Substitutions in an antibody Fv against a ricin B lectin domain

The target is a ricin B lectin domain-containing protein from Aphanomyces astaci, and the sequence used here may be just one domain of it. The site is a patch of loops and short strands that mixes acidic side chains with aromatic rings. All structures and outcomes here come from computation, and no affinity is measured.

Target sequence: MASSVTQLWQLDSSQLLRSTGATSKCVDAYEPENGGTVHLWDCSATNVNQLWTYDSTTKQLRHKTHVDYCLDIGSPTGEAPHLWTCLPTTHADVKNQVFVF

Starting Fv: VH: EVKLLESGPGLVAPSESLSITCTISGFSVTDRGVSWIRQPPGKGLEWLGVIYGNGNTYFNSLFKSRLSITRDNSKSQVFLEMDSLQTDDTAMYYCAKGEDENYYKYWGQGTSVTVSS VL: EIVMTQSPKFMSTSIGDRVNITCKATQNVLRRVTWYQQKPGQSPQALIFLASNRFTGVPARFTGSGSGTDFTLTINNVKSEDLADYFCLQTLYREQTFGSGTKLEIK

Computed backbone of the complex, before any changes:
């Protein structure tokens, strides 16, 4: 099941994942571990912690600085967003890392 | 500089609850995950669960119905609660911390819990 | 649930020998495997992370290899202080799993 992020975030042309509710804020992650915290921070295209790559095949958002990590929402309880190792598409929990724009 | 220290009751009667505290220095419990691991006497290591810096928790499915992990950020403490103890819950209980991809670099010395009437 | 199967369960070896300890996962864990040494009466100490990277201070005679489902810890030139239990751990899945352990004895 793919998560729709267009209600919460938009990936812009500068690779920033911008909050739709607070358009001056972007998704920022600096702790490279499974369960690593993400938060909203003032948007800056030069802040390497705020840059994401969307893989259109797997539908995963990969962090550009912490390259082994993807944005992960966690399931089924709607847990807080965090970093997690980018999962192979055969993994049962990969759906926690799938986002539709 | 990173230190973790477990403290627990030592002896617990069967069917009672266990509460163990991990007291932490050298990092913030809101920045990194803290895990609980136990080792029954003469046996291997069993991963029990984790609380990550953002507050998300995950548990070993065999113990999930009996486990709770919470924390007090202001005291730098993480708590393990386990209900309905039986004699096979006798073990050394550890808290441990990774650092980035290094799971688990830091371990407490452990606290021994014996479940006996 | 993912199971990490270690072998052998016991190994008796001589000083100077080369020892291989294996860990097999029931599903792909990428390279998210860590190896631990636990000497008698001590807490576990980390040896190898991400399948092949030594933790700071770990002697070069300890090496790790593998990816996916098959992983090996190799101890070259075994020393008397290597008497310990050895464990693998996978951390790719939310529920982390230790291997069953290998006891290394020195003849």
């Amino acid at each position: 099941m793919a998560s729709s992020v267009t209600q919460l975030w938009q990936l812009d042309s500068s690779q920033l994942l911008r909050s739709t509710g607070a358009t001056s804020k972007c998704v920022d992650a600096y702790e490279p571990e499974n369960g690593g915290t993400v938060h909203l921070w003032d948007c800056s295209a030069t802040n390497v912690n705020q840059l994401w790559t969307y893989d259109s095949t797997t539908k995963q958002l990969r962090h550009k600085t912490h390259v082994d990590y993807c944005l992960d929402i966690g399931s089924p309880t709607g847990e807080a967003p965090h970093l997690w190792t980018c999962l192979p598409t055969t993994h049962a929990d990969v759906k926690n890392q799938v986002f539709v724009f | 500089e990173v230190k973790l220290l477990e403290s627990g009751p030592g002896l617990v009667a069967p069917s009672e609850s266990l509460s163990i505290t991990c007291t932490i220095s050298g990092f913030s419990v809101t920045d990194r995950g803290v895990s609980w691991i136990r080792q029954p006497p003469g046996k291997g290591l069993e991963w029990l669960g984790v609380i990550y810096g953002n507050g998300n928790t995950y548990f070993n499915s065999l113990f999930k119905s009996r486990l709770s992990i919470t924390r007090d950020n202001s005291k730098s403490q993480v708590f393990l609660e386990m209900d309905s103890l039986q004699t096979d819950d006798t073990a050394m209980y550890y808290c441990a911390k990774g650092e980035d991809e290094n799971y688990y670099k830091y371990w407490g010395q452990g606290t021994s819990v014996t479940v006996s009437s | 649930e993912i199971v990490m199967t270690q072998s052998p369960k016991f190994m008796s070896t001589s000083i100077g020998d080369r020892v291989n300890i294996t860990c097999k996962a029931t599903q792909n864990v990428l390279r998210r495997v860590t190896w631990y040494q636990q000497k008698p009466g001590q807490s576990p100490q980390a040896l190898i992370f991400l399948a092949s990277n030594r933790f700071t201070g770990v002697p070069a005679r300890f090496t790790g290899s593998g990816s996916g489902t098959d992983f090996t810890l190799t101890i070259n030139n075994v020393k008397s202080e290597d008497l310990a239990d050895y464990f693998c751990l996978q951390t790719l899945y939310r529920e982390q799993t230790f291997g069953s352990g290998t006891k290394l004895e020195i003849k």

The prefixes H: and L: mark the binder's heavy and light chains, each numbered sequentially, and residues without a prefix belong to the target. At the start, H:Arg32 forms a salt bridge with Glu31, H:Tyr52 rests against Asn34, Gly35 and Trp84, and L:Arg32 engages Asp68, Tyr69 and Thr85. The starting design is the first running best.

In round 1, the predicted outcome of isoleucine in place of H:Asn56, histidine in place of H:Tyr58 and phenylalanine in place of L:Arg94 is a large loss of binding. H:Asn56 had hydrogen-bonded to His82 and the Ala80 backbone, while L:Arg94 had formed salt bridges with Asp72 and Asp93. Their nonpolar replacements can do neither job, which may explain the loss, but the variant cannot be placed reliably enough to show new contacts.

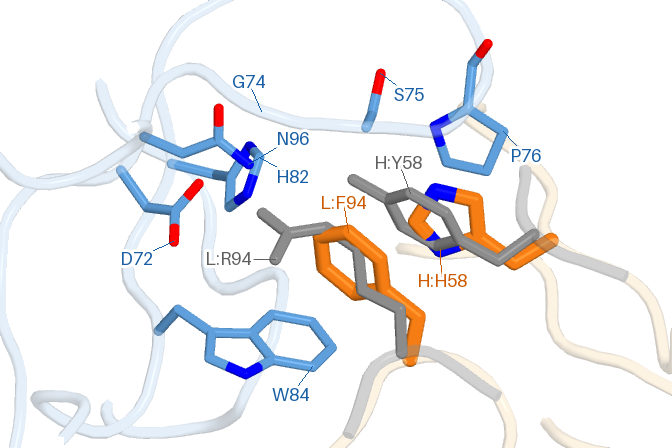
Phenylalanine in place of L:Arg94 and histidine in place of H:Tyr58 near Asp72, His82 and Trp84, with old side chains gray, new ones orange and target residues blue. Dashes in these pictures mark polar contacts in a single prediction; the text follows the consensus of the predictions, so the two can differ.

Round 2 puts lysine in place of H:Thr57, tyrosine in place of H:Glu101 and methionine in place of L:Tyr93, and should come out ahead of the running best. The glutamate only grazed the target, whereas the tyrosine lies against Tyr69, plausibly adding aromatic contact while removing a negative charge near an acidic surface. The methionine keeps the contact with His91 and adds Asp93; the lysine makes no lasting contact. All three carry forward.

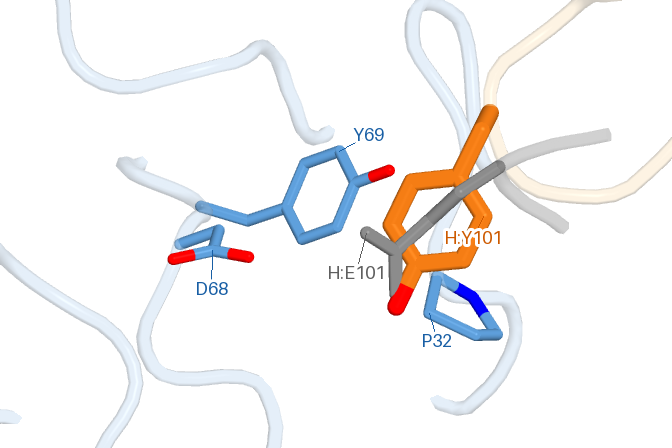
Tyrosine in place of H:Glu101, beside Pro32, Asp68 and Tyr69.

For round 3, the expectation is that histidine in place of H:Asn54 and glycine in place of H:Tyr101 leave binding about unchanged. The histidine trades contact with Ala80 for contact with Gly35 and His82, including a hydrogen bond to the Gly35 backbone. Glycine gives up the packing against Tyr69, so a gain and a loss may cancel. Neither is kept.

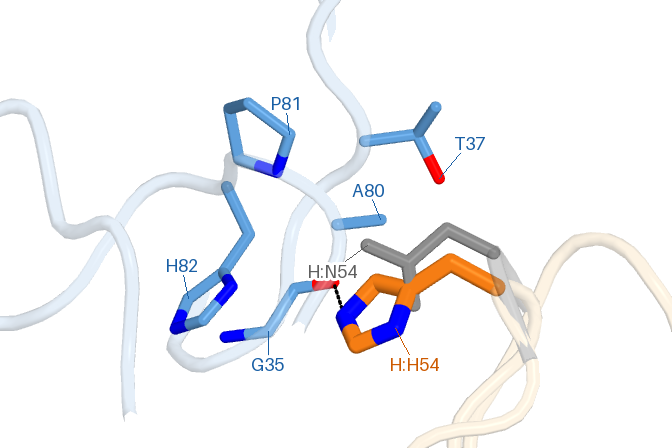
Histidine in place of H:Asn54, near Gly35, Ala80 and His82.

Once round 4 introduces lysine in place of L:Arg32 and asparagine in place of L:Leu92, the modelled interaction weakens sharply. The arginine had hydrogen-bonded to both Tyr69 and Thr85, and the leucine had covered Thr85 and Leu87. No trustworthy pose emerges, but disturbing two neighbours of Thr85 at once is a plausible cause. The running best stands.

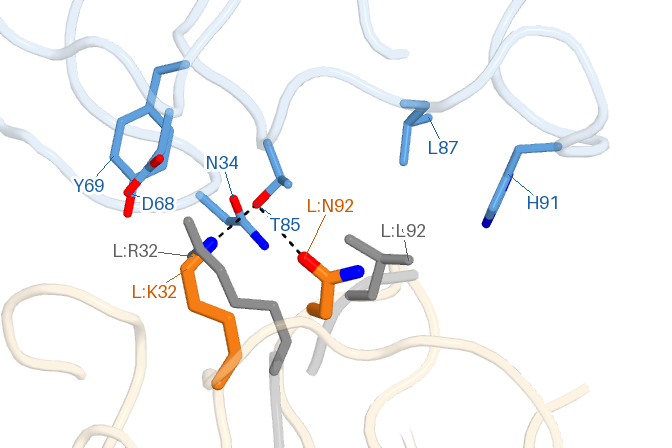
Asparagine in place of L:Leu92 and lysine in place of L:Arg32, near Tyr69, Thr85 and Leu87.

When you put glycine in place of H:Asn56, tyrosine in place of H:Asp100 and lysine in place of L:Arg32 in round 5, predicted affinity falls. Glycine loses both hydrogen bonds of the asparagine. Lysine holds Thr85 but releases Tyr69, perhaps because its single amino group cannot span partners as arginine's broad guanidinium does. The tyrosine's new contact with Pro32 does not rescue the combination.

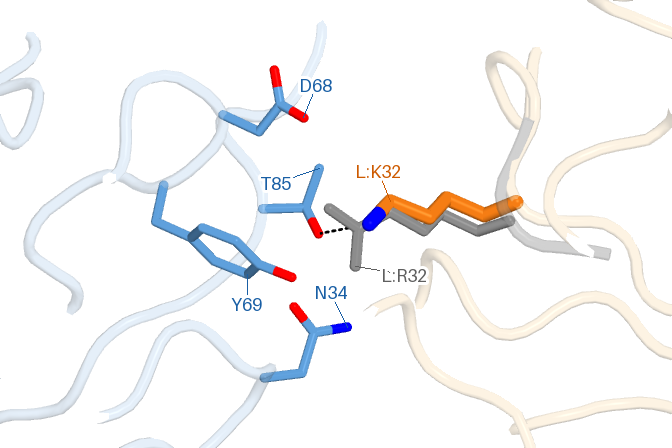
Lysine in place of L:Arg32, near Asp68, Tyr69 and Thr85.

Under round 6's lysine in place of H:Arg32, arginine in place of H:Tyr58 and serine in place of L:Thr91, the interface is predicted to become weaker. The lysine pairs with Glu31 where the arginine had paired with Glu33. The new arginine bridges to Glu79 but lacks the tyrosine's ring contacts with His82 and Trp84. Serine preserves the hydrogen bond to Asn34, which uses the binder's backbone.

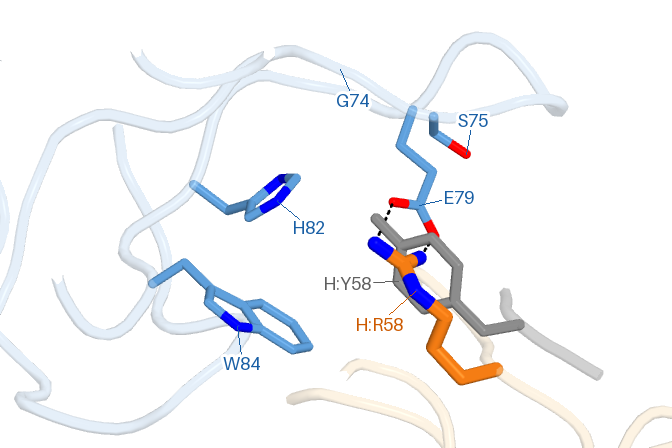
Arginine in place of H:Tyr58, near Glu79, His82 and Trp84.

In round 7, the computed outcome of lysine in place of H:Arg32, arginine in place of H:Tyr58 and asparagine in place of L:Arg31 is a loss of binding. The heavy-chain contacts change as in round 6. Neither residue at L:31 holds the target, yet neighbouring L:Arg32 loses its hydrogen bonds to Tyr69 and Thr85, so part of the cost may be indirect.

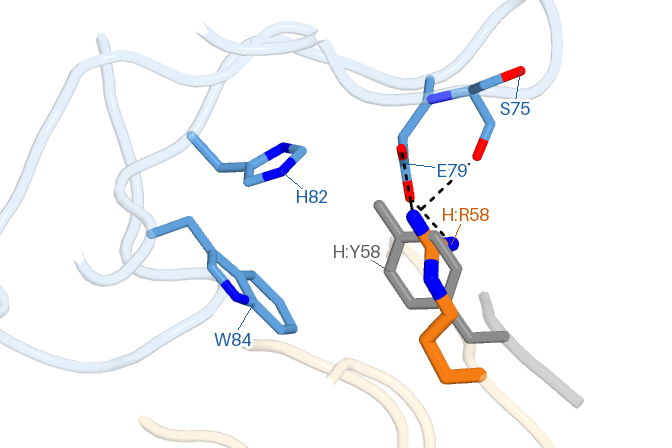
Arginine in place of H:Tyr58, with Ser75, Glu79, His82 and Trp84.

Round 8, with proline in place of H:Tyr103 and alanine in place of L:Phe55, should finish ahead of the running best. Neither position contacts the target steadily, before or after, so direct contacts do not explain the gain. Elsewhere, H:Asp31 picks up a hydrogen bond to Tyr30 and the H:Gly33 backbone one to Glu33, while H:Tyr58 leaves His82 and Trp84. The loops may be settling differently. Both substitutions carry forward.

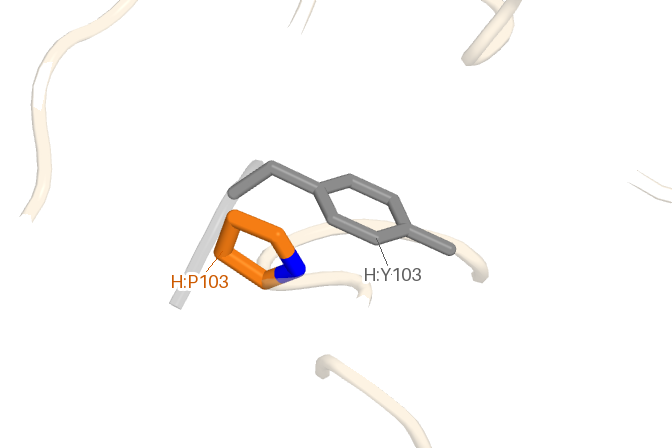
Proline in place of H:Tyr103, with no target residue near enough to draw.

In round 9, the prediction is that leucine in place of H:Asp31, methionine in place of H:Tyr58 and isoleucine in place of L:Leu92 weaken binding. The first two give up hydrogen bonds to Tyr30 and Glu79, with methionine touching Pro76 instead. Isoleucine keeps the backbone bond to Trp84 and the contact with Leu87 but loses Thr85. H:Asn56 also loses both hydrogen bonds, so the cost may be spread widely.

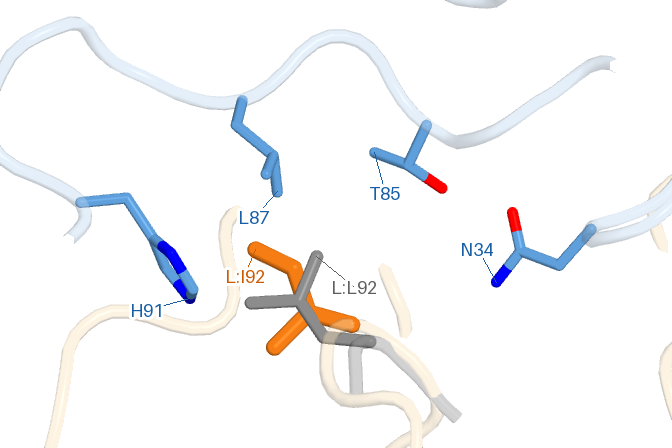
Isoleucine in place of L:Leu92, near Thr85, Leu87 and His91.

Once round 10 brings in aspartate in place of H:Arg32, serine in place of H:Asn54 and serine in place of L:Arg32, the predicted interaction weakens greatly. The aspartate replaces a salt bridge with a negative charge near Glu31 and Glu33, which probably repel it. The light-chain serine appears too short to retain the bonds to Tyr69 and Thr85. Contact at H:54 stays marginal.

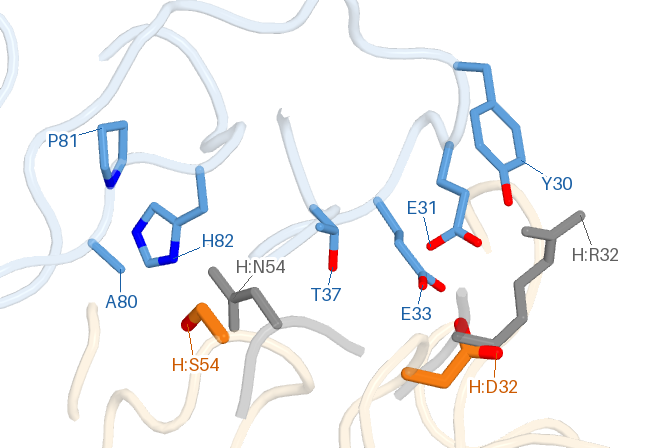
Aspartate in place of H:Arg32 and serine in place of H:Asn54, with Glu31, Glu33, Thr37 and Ala80.

When you put lysine in place of H:Arg32, arginine in place of H:Tyr58 and proline in place of L:Gln96 in round 11, predicted affinity holds. Lysine preserves the Glu31 salt bridge, arginine bridges to Glu79, and L:96 stays out of contact. This heavy-chain pair may cost less than in rounds 6 and 7 because the tyrosine in this running best no longer rests on His82 and Trp84, though the third substitution also differs. Nothing is carried forward.

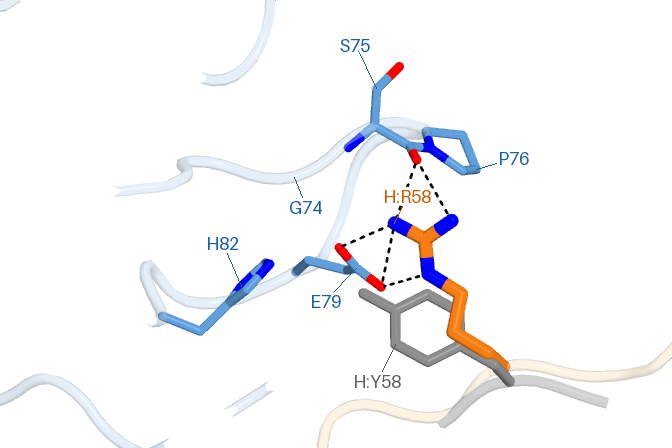
Arginine in place of H:Tyr58, near Pro76, Glu79 and His82.

Under round 12's valine in place of H:Asp31, tryptophan in place of L:Leu30 and aspartate in place of L:Met93, the modelled interface becomes stronger. Valine gives up the hydrogen bond to Tyr30 but fits against Tyr30 and Glu31, and removes a charge from this acidic loop. Tryptophan keeps the leucine's contact with Pro88 and adds a hydrogen bond to the Cys86 backbone. The aspartate turns packing against His91 into a hydrogen bond, despite sitting near the target's own Asp93. All three carry forward and share the credit.

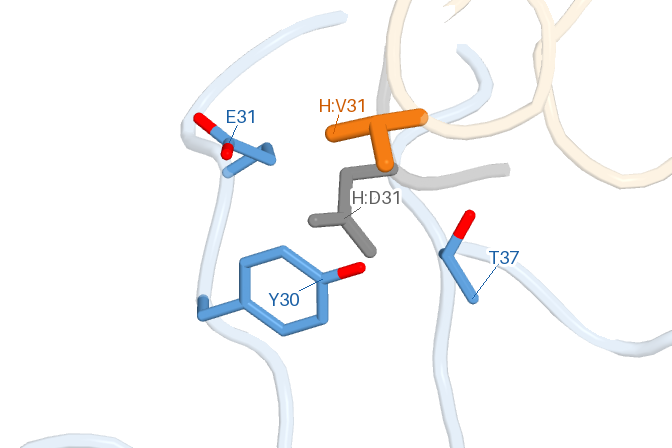
Valine in place of H:Asp31, beside Tyr30, Glu31 and Thr37.

In round 13, the expected outcome of asparagine in place of H:Arg32, leucine in place of H:Lys57 and tyrosine in place of H:Gly98 is a large loss of binding. Neutral asparagine forfeits the salt bridges to Glu31 and Glu33, a likely cost. Leucine makes no lasting contact, and the bulky tyrosine only brushes Asn34. The running best stays.

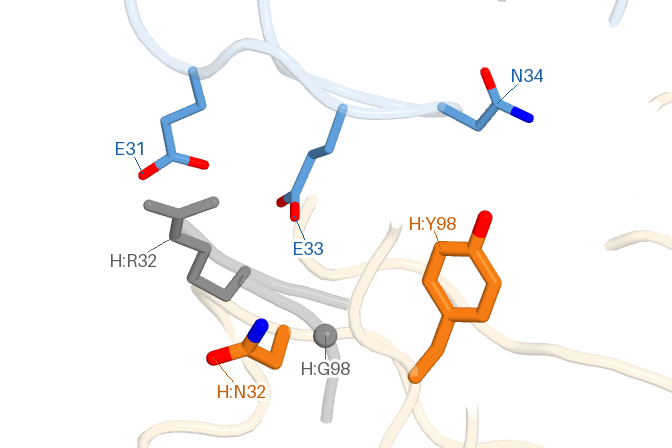
Asparagine in place of H:Arg32 and tyrosine in place of H:Gly98, near Glu31, Glu33 and Asn34.

Round 14 tries isoleucine in place of H:Tyr52, tyrosine in place of H:Asn54 and tryptophan in place of L:Asn28, and should land far behind the running best. Isoleucine touches Gly35 and His82 but abandons Asn34 and Trp84. The tyrosine spreads from Ala80 to Thr37, Val38 and Pro81, and the tryptophan simply keeps Pro88. H:Asn56 loses its bonds to Ala80 and His82, suggesting that new contacts are poor compensation for disturbed central ones.

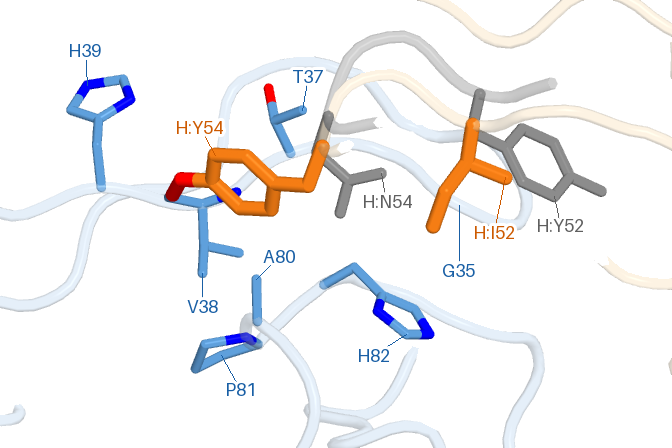
Tyrosine in place of H:Asn54 and isoleucine in place of H:Tyr52, near Gly35, Thr37, Val38 and His82.

For round 15, the forecast is that tyrosine in place of both H:Asn56 and L:Arg32 weakens binding severely. The heavy-chain tyrosine still bonds to the Ala80 backbone but loses His82. The light-chain tyrosine engages Asp68 and touches Thr85, yet lacks the hydrogen bonds to Tyr69 and Thr85. Each ring seems to do only part of its predecessor's job, and neither is kept.

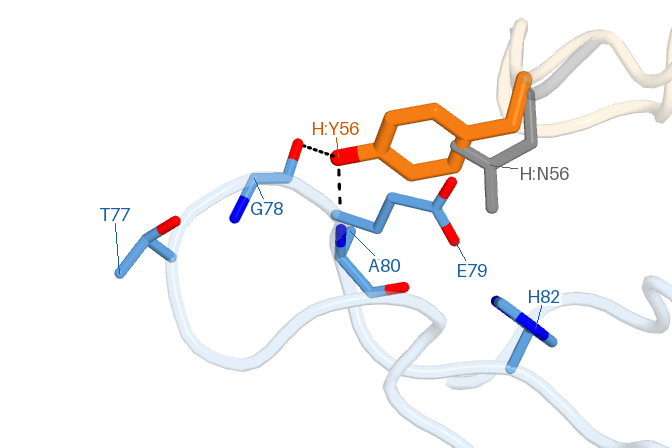
Tyrosine in place of H:Asn56, near Glu79, Ala80 and His82.

Once round 16 introduces asparagine in place of H:Gly98 and lysine in place of H:Asn102, the computed interaction weakens markedly. Their own contacts explain little: H:98 merely skims Glu33 and H:102 holds nothing, before or after. H:Asp100 gains contacts with Glu33 and Asn34 while H:Asn56 loses its bond to Ala80, as also happened in round 13. The glycine may therefore be needed for the shape of this loop.

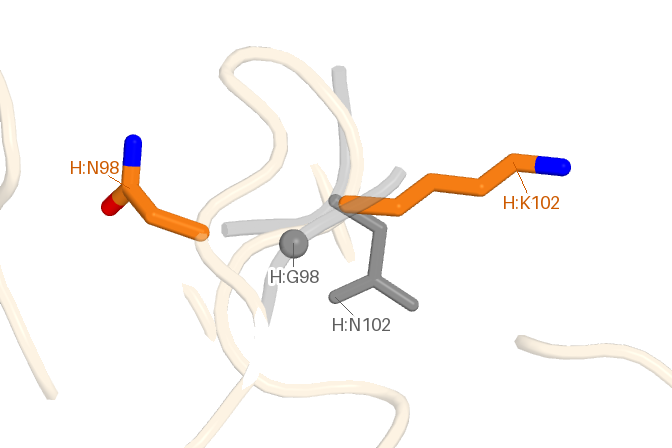
Asparagine in place of H:Gly98 and lysine in place of H:Asn102, with the old binder laid onto the new pose and no target residue near enough to draw.

When you put histidine in place of H:Arg32, threonine in place of H:Asn56 and arginine in place of H:Tyr101 in round 17, predicted affinity falls. Histidine offers one hydrogen bond to Glu33 instead of two salt bridges. Threonine touches His82 without either of the asparagine's hydrogen bonds. Arginine loses the tyrosine's packing against Pro32 and Tyr69 and its bond to the Val67 backbone. All three losses could contribute.

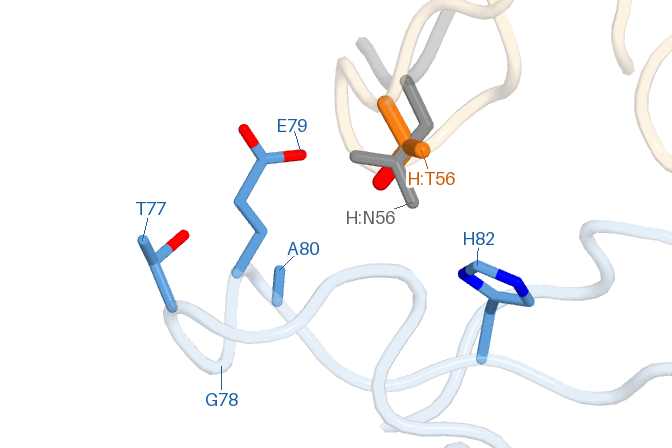
Threonine in place of H:Asn56, near Glu79, Ala80 and His82.

The best design overall is the one from round 12, which combines the substitutions of rounds 2, 8 and 12. Its interface is modelled with confidence, and it is predicted to bind far better than the start.

Final Fv: VH: EVKLLESGPGLVAPSESLSITCTISGFSVTVRGVSWIRQPPGKGLEWLGVIYGNGNKYFNSLFKSRLSITRDNSKSQVFLEMDSLQTDDTAMYYCAKGEDYNPYKYWGQGTSVTVSS VL: EIVMTQSPKFMSTSIGDRVNITCKATQNVWRRVTWYQQKPGQSPQALIFLASNRATGVPARFTGSGSGTDFTLTINNVKSEDLADYFCLQTLDREQTFGSGTKLEIK

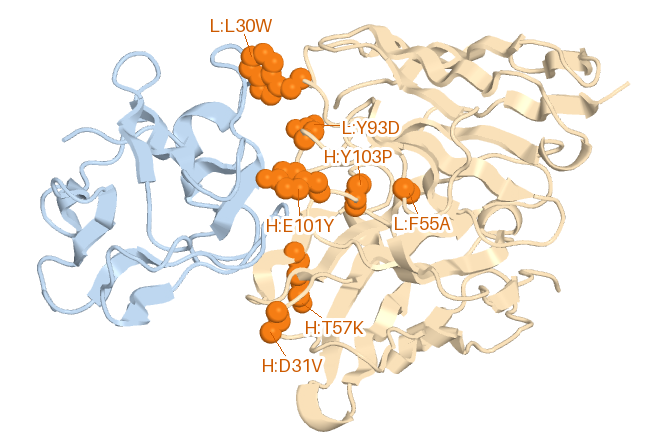
The whole final complex, with the target pale blue, the binder pale orange and side chains that differ from the start as orange spheres.

Because substitutions always come in groups, what this target wants is inferred from patterns. The predictions favor positive charge facing its acids: arginine, or possibly lysine, at H:32 for Glu31 and Glu33, and arginine at L:94 for Asp72 and Asp93. They favor arginine at L:32, spanning Asp68, Tyr69 and Thr85, and asparagine at H:56, bonding to both Ala80 and His82. Every round that replaces either of those two is predicted to lose binding.

Around these polar anchors, the predictions favor tyrosine at H:52 and H:58 near Trp84, and leucine at L:92 beside Leu87. The improved designs add tyrosine at H:101 against Pro32 and Tyr69, tryptophan at L:30 against Pro88, and valine at H:31 against Tyr30. They argue against an acidic or neutral residue at H:32, a side chain in place of H:Gly98, and bulk that gains new contacts at the expense of established hydrogen bonds.